The target was a DUF930 domain-containing protein from an unclassified Mesorhizobium, with the sequence: MEIPTEEEARASLQAAKPSDWPNLQLSLGQCDKDTLGPGVRCAVDVTYDGLGGQKKRQSIVGFFKTPSGWMASLYQ

The starting binder was a nanobody (VHH), numbered sequentially along its chain: QVQLVESGGGSVQAGGSLRLSCAASGVIDDNYMMGWFRQAPGKQREFVAAILLFDGYTYYADSVKGRFTITRDNAKNTMYLQMDSLKPEDTAVYYCNARELWASRGSPSYWGQGTQVTVSS

Modelled complex:
């Protein structure tokens, strides 16, 4: 089971939602084989700049590898 | 909105073949991944195969590699799953899925109602 690095996860999530994650930082939690897609599903902790200051969020993100790099699907 | 309708399910003997079709209506463009999932009684739904619409790149679960082939007819907005060398463990309800890769909130996905595949020994 191939899992993205934290930078690969950060970059792919940033690309999926470029305007929602100013100064996105990401920490990978548990990853399991995805049941909703071809790759892995990971719990992630994200930190980003939002209205009124820094925001922190726990999300569930699916990651899958393509020929051109990692892609992310935000589940939660 | 997107609606997905599966067809082509049925009963076959082990070693046989079936071809599933998934017809999509609504807006499906290169920003989608389409795929097949299956659920056997008492088990969790599992990934079977997927195809990226922008370049046609495909994915397969290990349990089906070499036996199943996913394809798409771009002109008809239809995806197919050719299932060869079927085994009793392939028995399940097969669901078509379409997922938008880029969306403003989340990655919305759409599911069909499923089609039964039964493989007897």
């Amino acid at each position: 089971m191939e899992i993205p690095t934290e930078e690969e996860a950060r970059a792919s999530l940033q690309a999926a939602k470029p305007s929602d994650w100013p100064n996105l930082q990401l920490s990978l939690g548990q990853c399991d084989k995805d049941t909703l897609g071809p790759g892995v599903r990971c719990a992630v902790d994200v930190t980003y700049d939002g209205l009124g200051g820094q925001k922190k969020r726990q999300s569930i993100v699916g990651f899958f590898k393509t020929p051109s790099g990692w892609m992310a699907s935000l589940y939660q | 909105q997107v609606q997905l309708v599966e067809s082509g399910g049925g009963s076959v003997q082990a070693g046989g073949s079936l071809r599933l079709s998934c017809a999509a209506s609504g807006v499906i463009d290169d920003n989608y991944m389409m795929g097949w999932f299956r659920q056997a009684p008492g088990k969790q739904r599992e990934f079977v195969a997927a195809i990226l619409l922008f370049d046609g790149y495909t994915y397969y679960a290990d349990s089906v590699k070499g036996r199943f082939t996913i394809t798409r007819d771009n002109a008809k907005n239809t995806m197919y799953l050719q299932m060869d060398s079927l085994k009793p463990e392939d028995t399940a309800v097969y669901y078509c899925n379409a997922r938008e890769l880029w969306a403003s909130r989340g990655s919305p996905s759409y599911w069909g109602q499923g089609t039964q595949v039964t493989v007897s020994s």

All structures and binding effects were predicted computationally, and none was measured.

The first mutant, R99H/G106Y/S109F in CDR3, was predicted to be beneficial. H99 exchanged the arginine's hydrogen bonds to target L36 and Y75 for one to target S73. Whereas G106 had only grazed the target, Y106 lay against its L74, Y75 and Q76 and hydrogen-bonded to its R57. F109 packed against target L36 and Y75, where serine had made no lasting contact. The added packing probably helped, although no substitution was isolated. This mutant became the parent sequence.

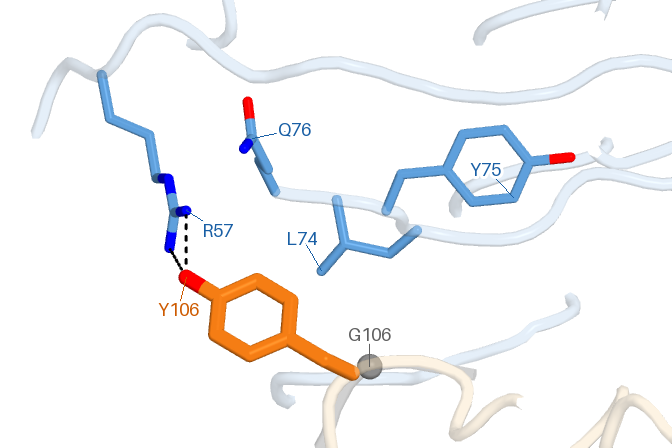
G106Y near target R57, L74, Y75 and Q76, with the old side chain in gray, the new one in orange and target residues in blue. Throughout, dashed lines are the polar contacts of just the one model drawn; the description keeps to bonds found in a majority of the models.

The Y57L/R105H/Y106S mutant, set against the parent sequence, was a weaker predicted binder. L57 in CDR2 still met target P67 and added T66, while the H105 backbone hydrogen-bonded to target K17. S106, however, lost the tyrosine's packing along the target strand and its bond to target R57, suggesting that serine was too small for this site.

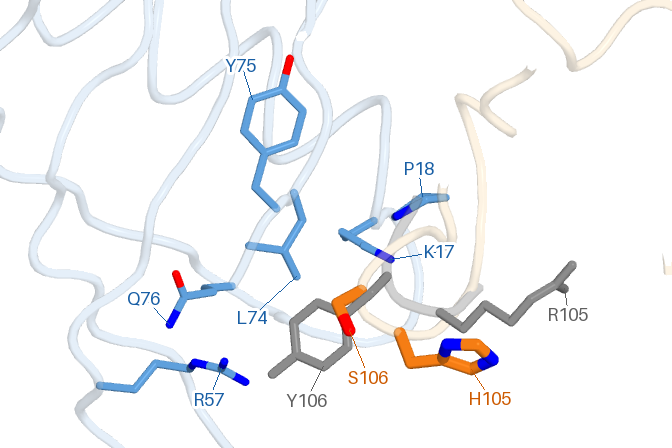
Y106S and R105H beside target K17, R57, L74, Y75 and Q76.

Modeling suggested that, upon Y59F/L101S/F109M, the binder lost affinity. Without the tyrosine hydroxyl, F59 in CDR2 could not bond to the backbone of target K65. S101 gave up the leucine's hydrophobic contacts with target F64 and M71, and binder Y106 also lost some packing. Because M109 preserved contact with target L36 and Y75, positions 59 and 101 were the likelier causes.

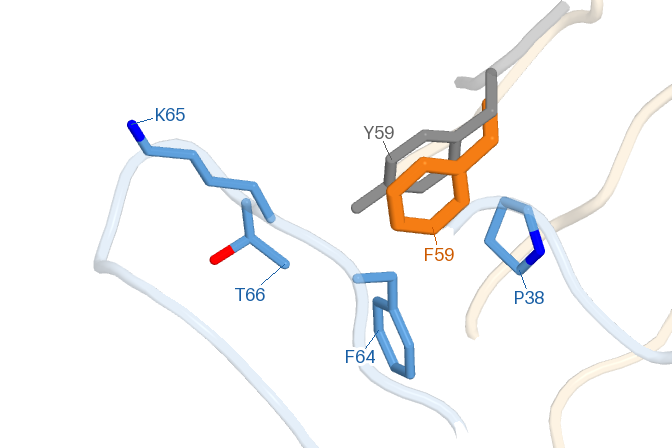
Y59F beside target P38, F64, K65 and T66.

The substitutions W102A/S104D/Y106I were predicted to be inconsequential, and the parent sequence was retained. A102 surrendered the tryptophan's packing against target A16 and M71, and D104 stayed at the margin of the interface. I106 lost the bond to target R57 but still covered L74, Y75 and Q76, which suggested that nonpolar bulk mattered more here than the hydroxyl.

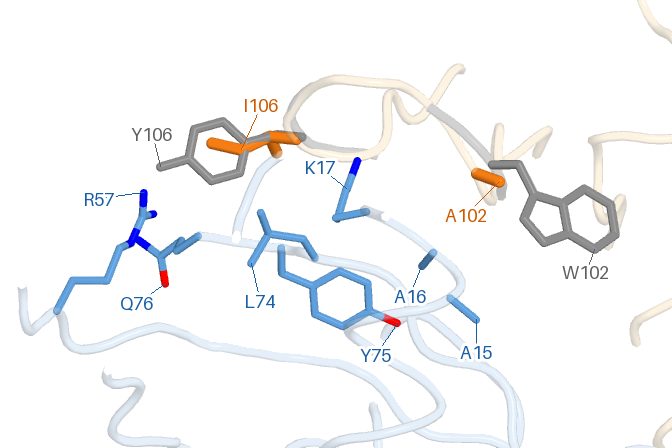
Y106I and W102A with target A16, R57, L74, Y75 and Q76.

Relative to the parent sequence, the Y59K/L101I/R105G mutant was expected to bind more weakly. K59 kept the bond to the target K65 backbone and the contact with P38, but neither it nor the β-branched I101 packed against target F64. New hydrogen bonds, including one from the G105 backbone to target K17, apparently did not compensate for reduced coverage of that aromatic ring.

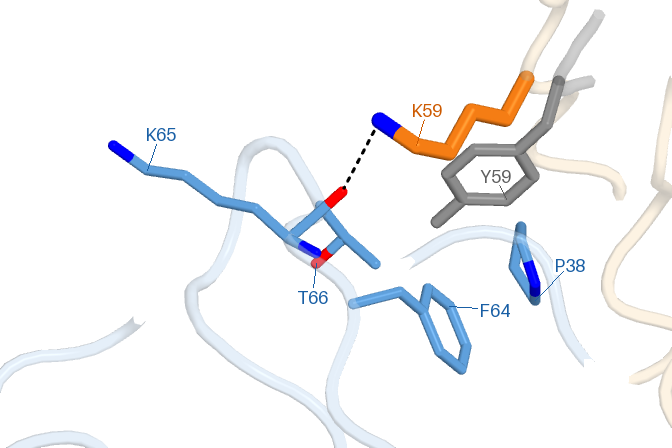
Y59K with target P38, F64, K65 and T66.

Upon Y59R/S107D/F109V, modeled affinity fell sharply. The binder could not be placed reliably, so its new contacts were unknown. In the parent sequence, S107 had paired backbone to backbone with target L74, and a charged aspartate may have been poorly accommodated so near the strand. Removal of the aromatic side chains at binder positions 59 and 109 could also have contributed.

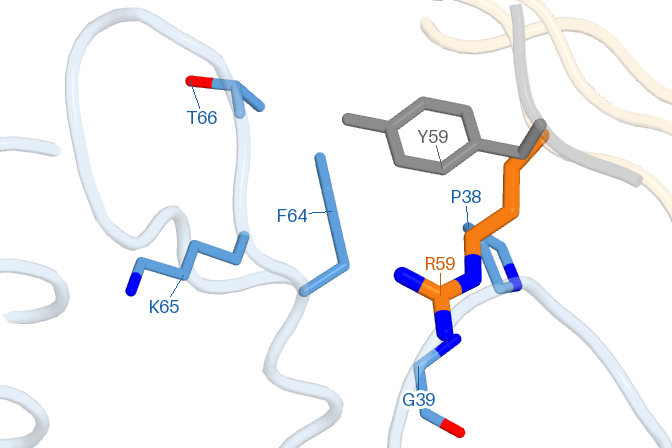
Y59R with target P38, G39, F64, K65 and T66.

The L52N/Y57L/S107V mutant was predicted to be strongly detrimental, and it too lacked a dependable bound structure. Asparagine replaced a leucine that had rested on target F64 and T66, while valine put a branched side chain where serine had bonded to target S73 and L74. Y57L had earlier been compatible with a defined complex, making the other two substitutions more plausible causes.

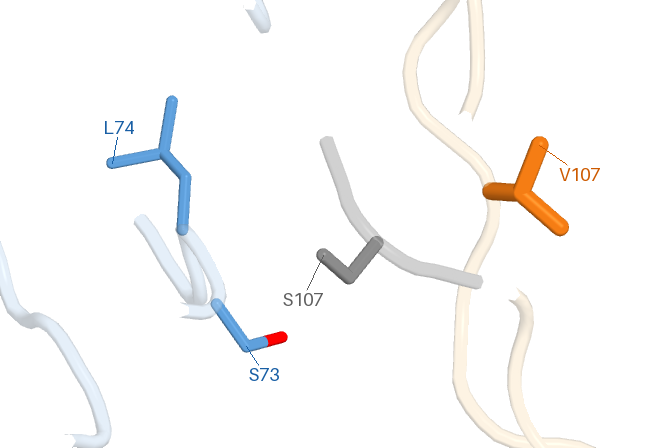
S107V, superimposed on the pose of the parent sequence, beside target S73 and L74.

The H99R/Y106G/F109N mutant was a weaker computed binder than the parent sequence. R99 recovered its original hydrogen bonds to target L36 and Y75, but G106 only brushed the target and N109 made no persistent contact. This near reversal of the first mutant supported the value of those three substitutions as a group, without separating them.

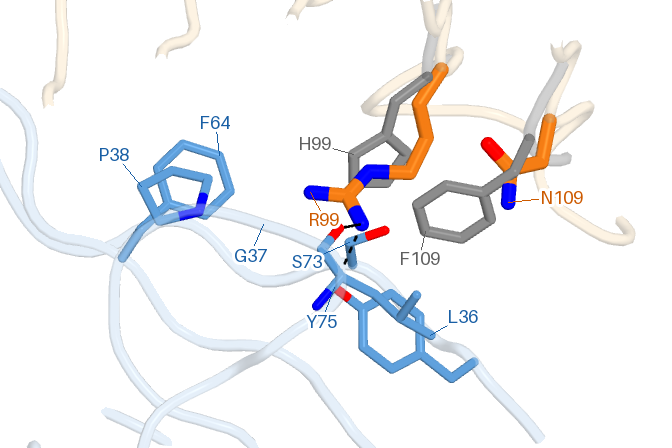
H99R and F109N among target L36, F64, S73 and Y75.

Modeling indicated a large loss of affinity upon L52M/L101I/S104I. No trustworthy pose emerged, so contacts could not explain the result. Both binder leucines had lain against target F64, whereas S104 had been peripheral. One possibility was that packing around F64 depended on side-chain shape as well as hydrophobicity.

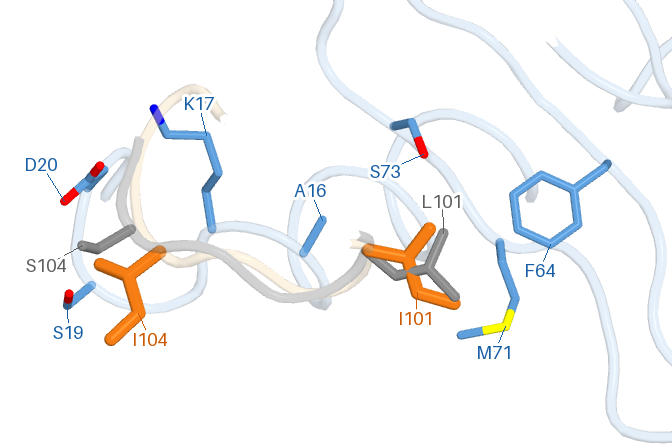
L101I and S104I with target K17, D20, F64, M71 and S73.

For W102L/Y106G/F109H, the predicted effect was detrimental. L102 preserved the tryptophan's contacts with target A16 and M71, and H109 kept target L36 but not Y75. G106 lost all the tyrosine's contacts, and binder S107 no longer bonded to target S73. The result again fitted a need for a substantial side chain at position 106.

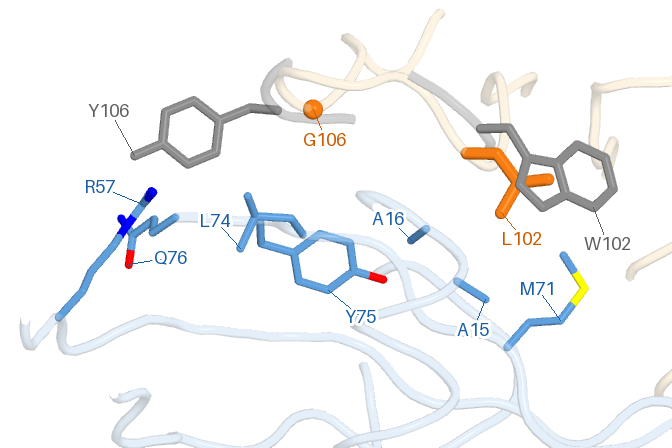
W102L and Y106G near target A16, R57, M71, L74, Y75 and Q76.

The S104I/R105N/F109M mutant was predicted to bind about as well as the parent sequence, which was retained. The backbones of I104 and N105 hydrogen-bonded to target K17, while M109 packed against target L36 without reaching Y75. Either a nonaromatic hydrophobic residue sufficed at position 109, or the new bonds offset a loss there.

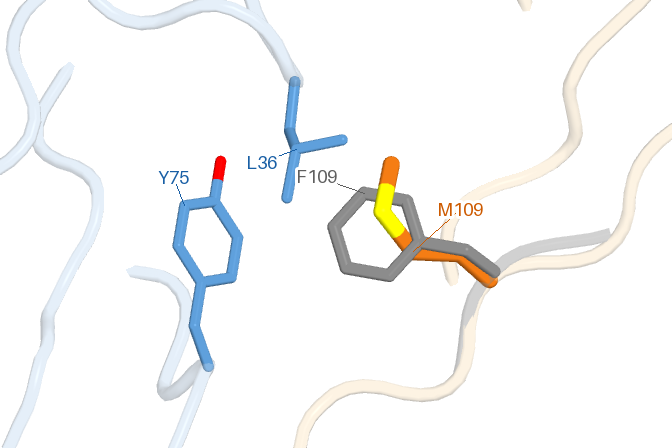
F109M beside target L36 and Y75.

Modeling suggested that, upon I28T/F54I/S104G, the binder gained affinity. Neither position 28 in CDR1 nor position 54 in CDR2 held a stable target contact in the parent sequence or the mutant. G104 formed a backbone hydrogen bond to target K17, perhaps aided by glycine's flexibility. I104 had made such a bond without a net benefit, however, so the contacts did not fully explain the gain. All three substitutions were carried forward.

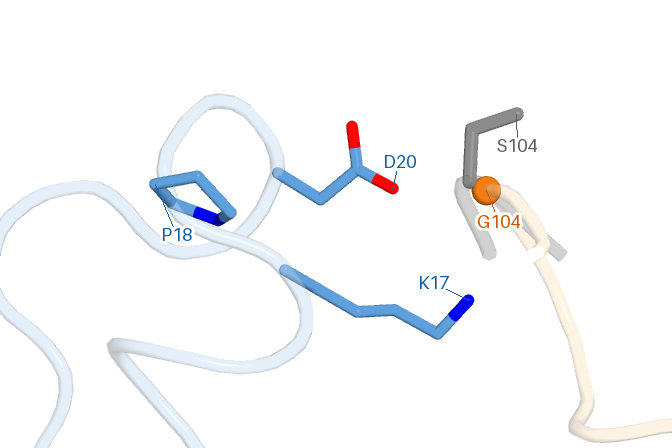
S104G near target K17, P18 and D20.

On the new parent sequence, H99A/S107L/F109N was predicted to be strongly detrimental, and no reliable complex was obtained. The substitutions removed the H99 and S107 side chains that had bonded to target S73, along with the ring that had covered target L36 and Y75. Like aspartate and valine, leucine may have been too large at position 107 to permit backbone pairing with target L74.

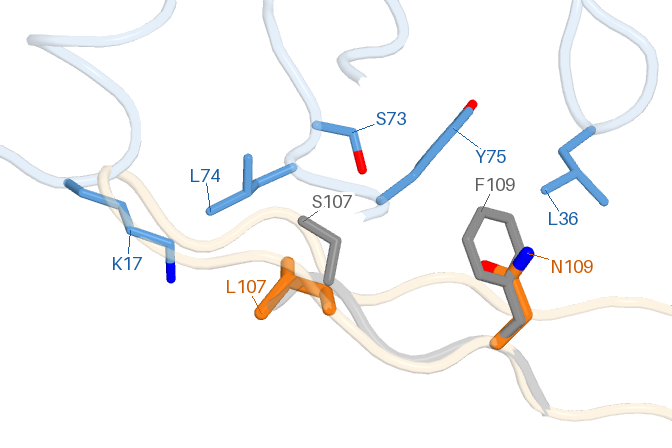
S107L and F109N, superimposed on the pose of the parent sequence, with target L36, S73, L74 and Y75.

The G56D/S107A/P108K mutant, set against the parent sequence, was a far stronger predicted binder. A107 lost the serine's side-chain hydrogen bonds but kept the backbone pairing with target L74 and packed against Y75. Nearby, binder R105 formed a salt bridge with target D20 and lay against L74, and the binder L101 backbone bonded to target S73. The backbone bonds from G104 and R105 to target K17 disappeared. Neither D56 nor K108 engaged the target steadily, although removing the proline may have helped CDR3 to resettle. The three substitutions could not be credited separately, and together they defined the next parent sequence.

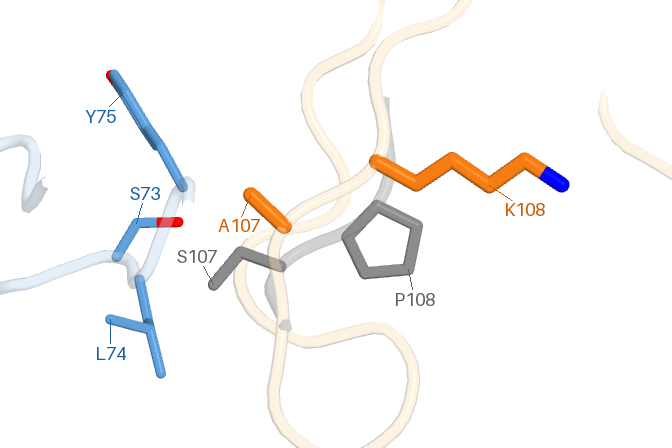
S107A and P108K beside target S73, L74 and Y75.

Upon L101Q/R105Y/A107S, the binder lost much of its modeled affinity. Y105 lay against target K17 and D20 but, being uncharged, could not replace the salt bridge. S107 kept its backbone pairing, yet both it and binder H99 lacked packing against target Y75. Q101 still met target F64 and bonded to S73, so the losses at target D20 and Y75 offered the readier explanation.

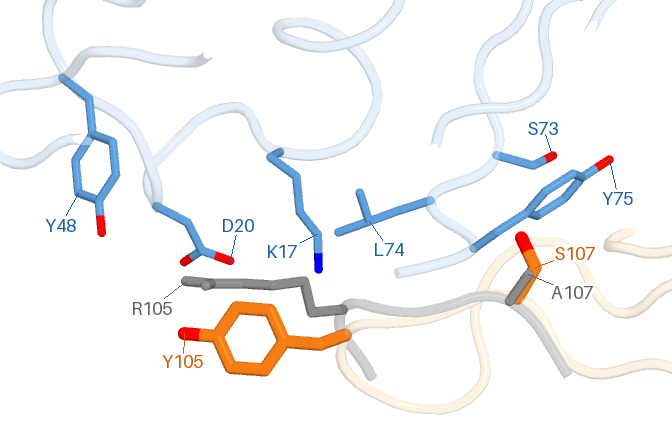
R105Y and A107S among target K17, D20, S73, L74 and Y75.

The Y57N/R105G/F109L substitutions were computed to be detrimental. N57 retained contact with target P67, and L109 kept target L36 but not Y75, a pattern tolerated earlier with methionine. G105 lost both the salt bridge to target D20 and the packing against L74. This suggested that the arginine had become important in the rearranged loop.

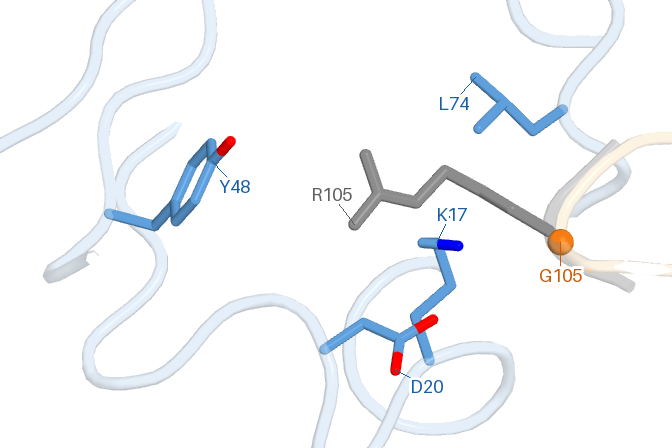
R105G with target K17, D20, Y48 and L74.

Compared with the parent sequence, the L52W/Y59P/Y106G mutant was expected to bind far more weakly. W52 met target M71 instead of F64, and P59 kept target P38 but lost the bond to the K65 backbone. G106 gave up packing against target L74 and Q76, and the neighboring binder R105, although unchanged, lost its salt bridge and packing. Disruption of both CDR2 and CDR3 probably accounted for the size of the effect.

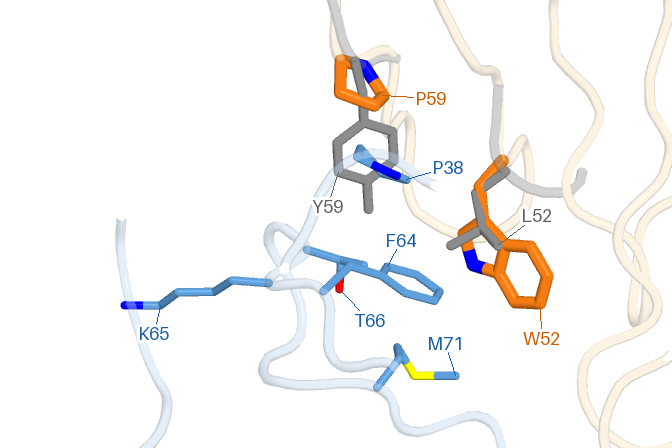
Y59P and L52W among target P38, F64, K65, T66 and M71.

The best design overall carried I28T, F54I, G56D, R99H, S104G, G106Y, S107A, P108K and S109F. Its interface was modeled with confidence, and it was predicted to bind far better than the starting nanobody. Its sequence was: QVQLVESGGGSVQAGGSLRLSCAASGVTDDNYMMGWFRQAPGKQREFVAAILLIDDYTYYADSVKGRFTITRDNAKNTMYLQMDSLKPEDTAVYYCNAHELWAGRYAKFYWGQGTQVTVSS

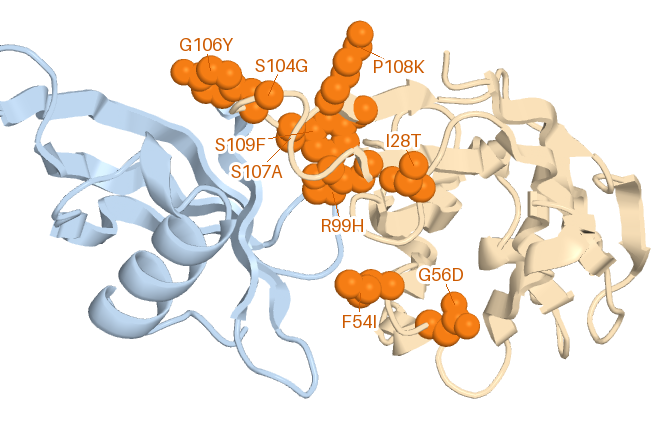
The final complex, with the target in pale blue, the binder in pale orange and side chains that differ from the start as orange spheres.

Taken together, the predictions favored a CDR3 lying closely along the target strand from S73 to Q76. The preferred loop had a small residue at 107, alanine in the best design, paired by its backbone with target L74, and a bulky side chain such as tyrosine or isoleucine at 106. It also placed a hydrophobic residue at 109 over target L36, histidine at 99 beside target S73 and Y75, and arginine at 105 within reach of target D20. Around target P38 and F64, the predictions favored leucines at binder positions 52 and 101 and tyrosine at 59, which combined ring packing with a hydrogen bond to the target K65 backbone. Binder M33, F37 and F47 extended this nonpolar surface but were never varied.

The predictions disfavored mutants that enlarged position 107, reduced 106 to glycine or serine, disturbed the packing around target F64, or removed R105 once its salt bridge had formed. Because substitutions were always made in groups, these preferences at individual positions remained inferences.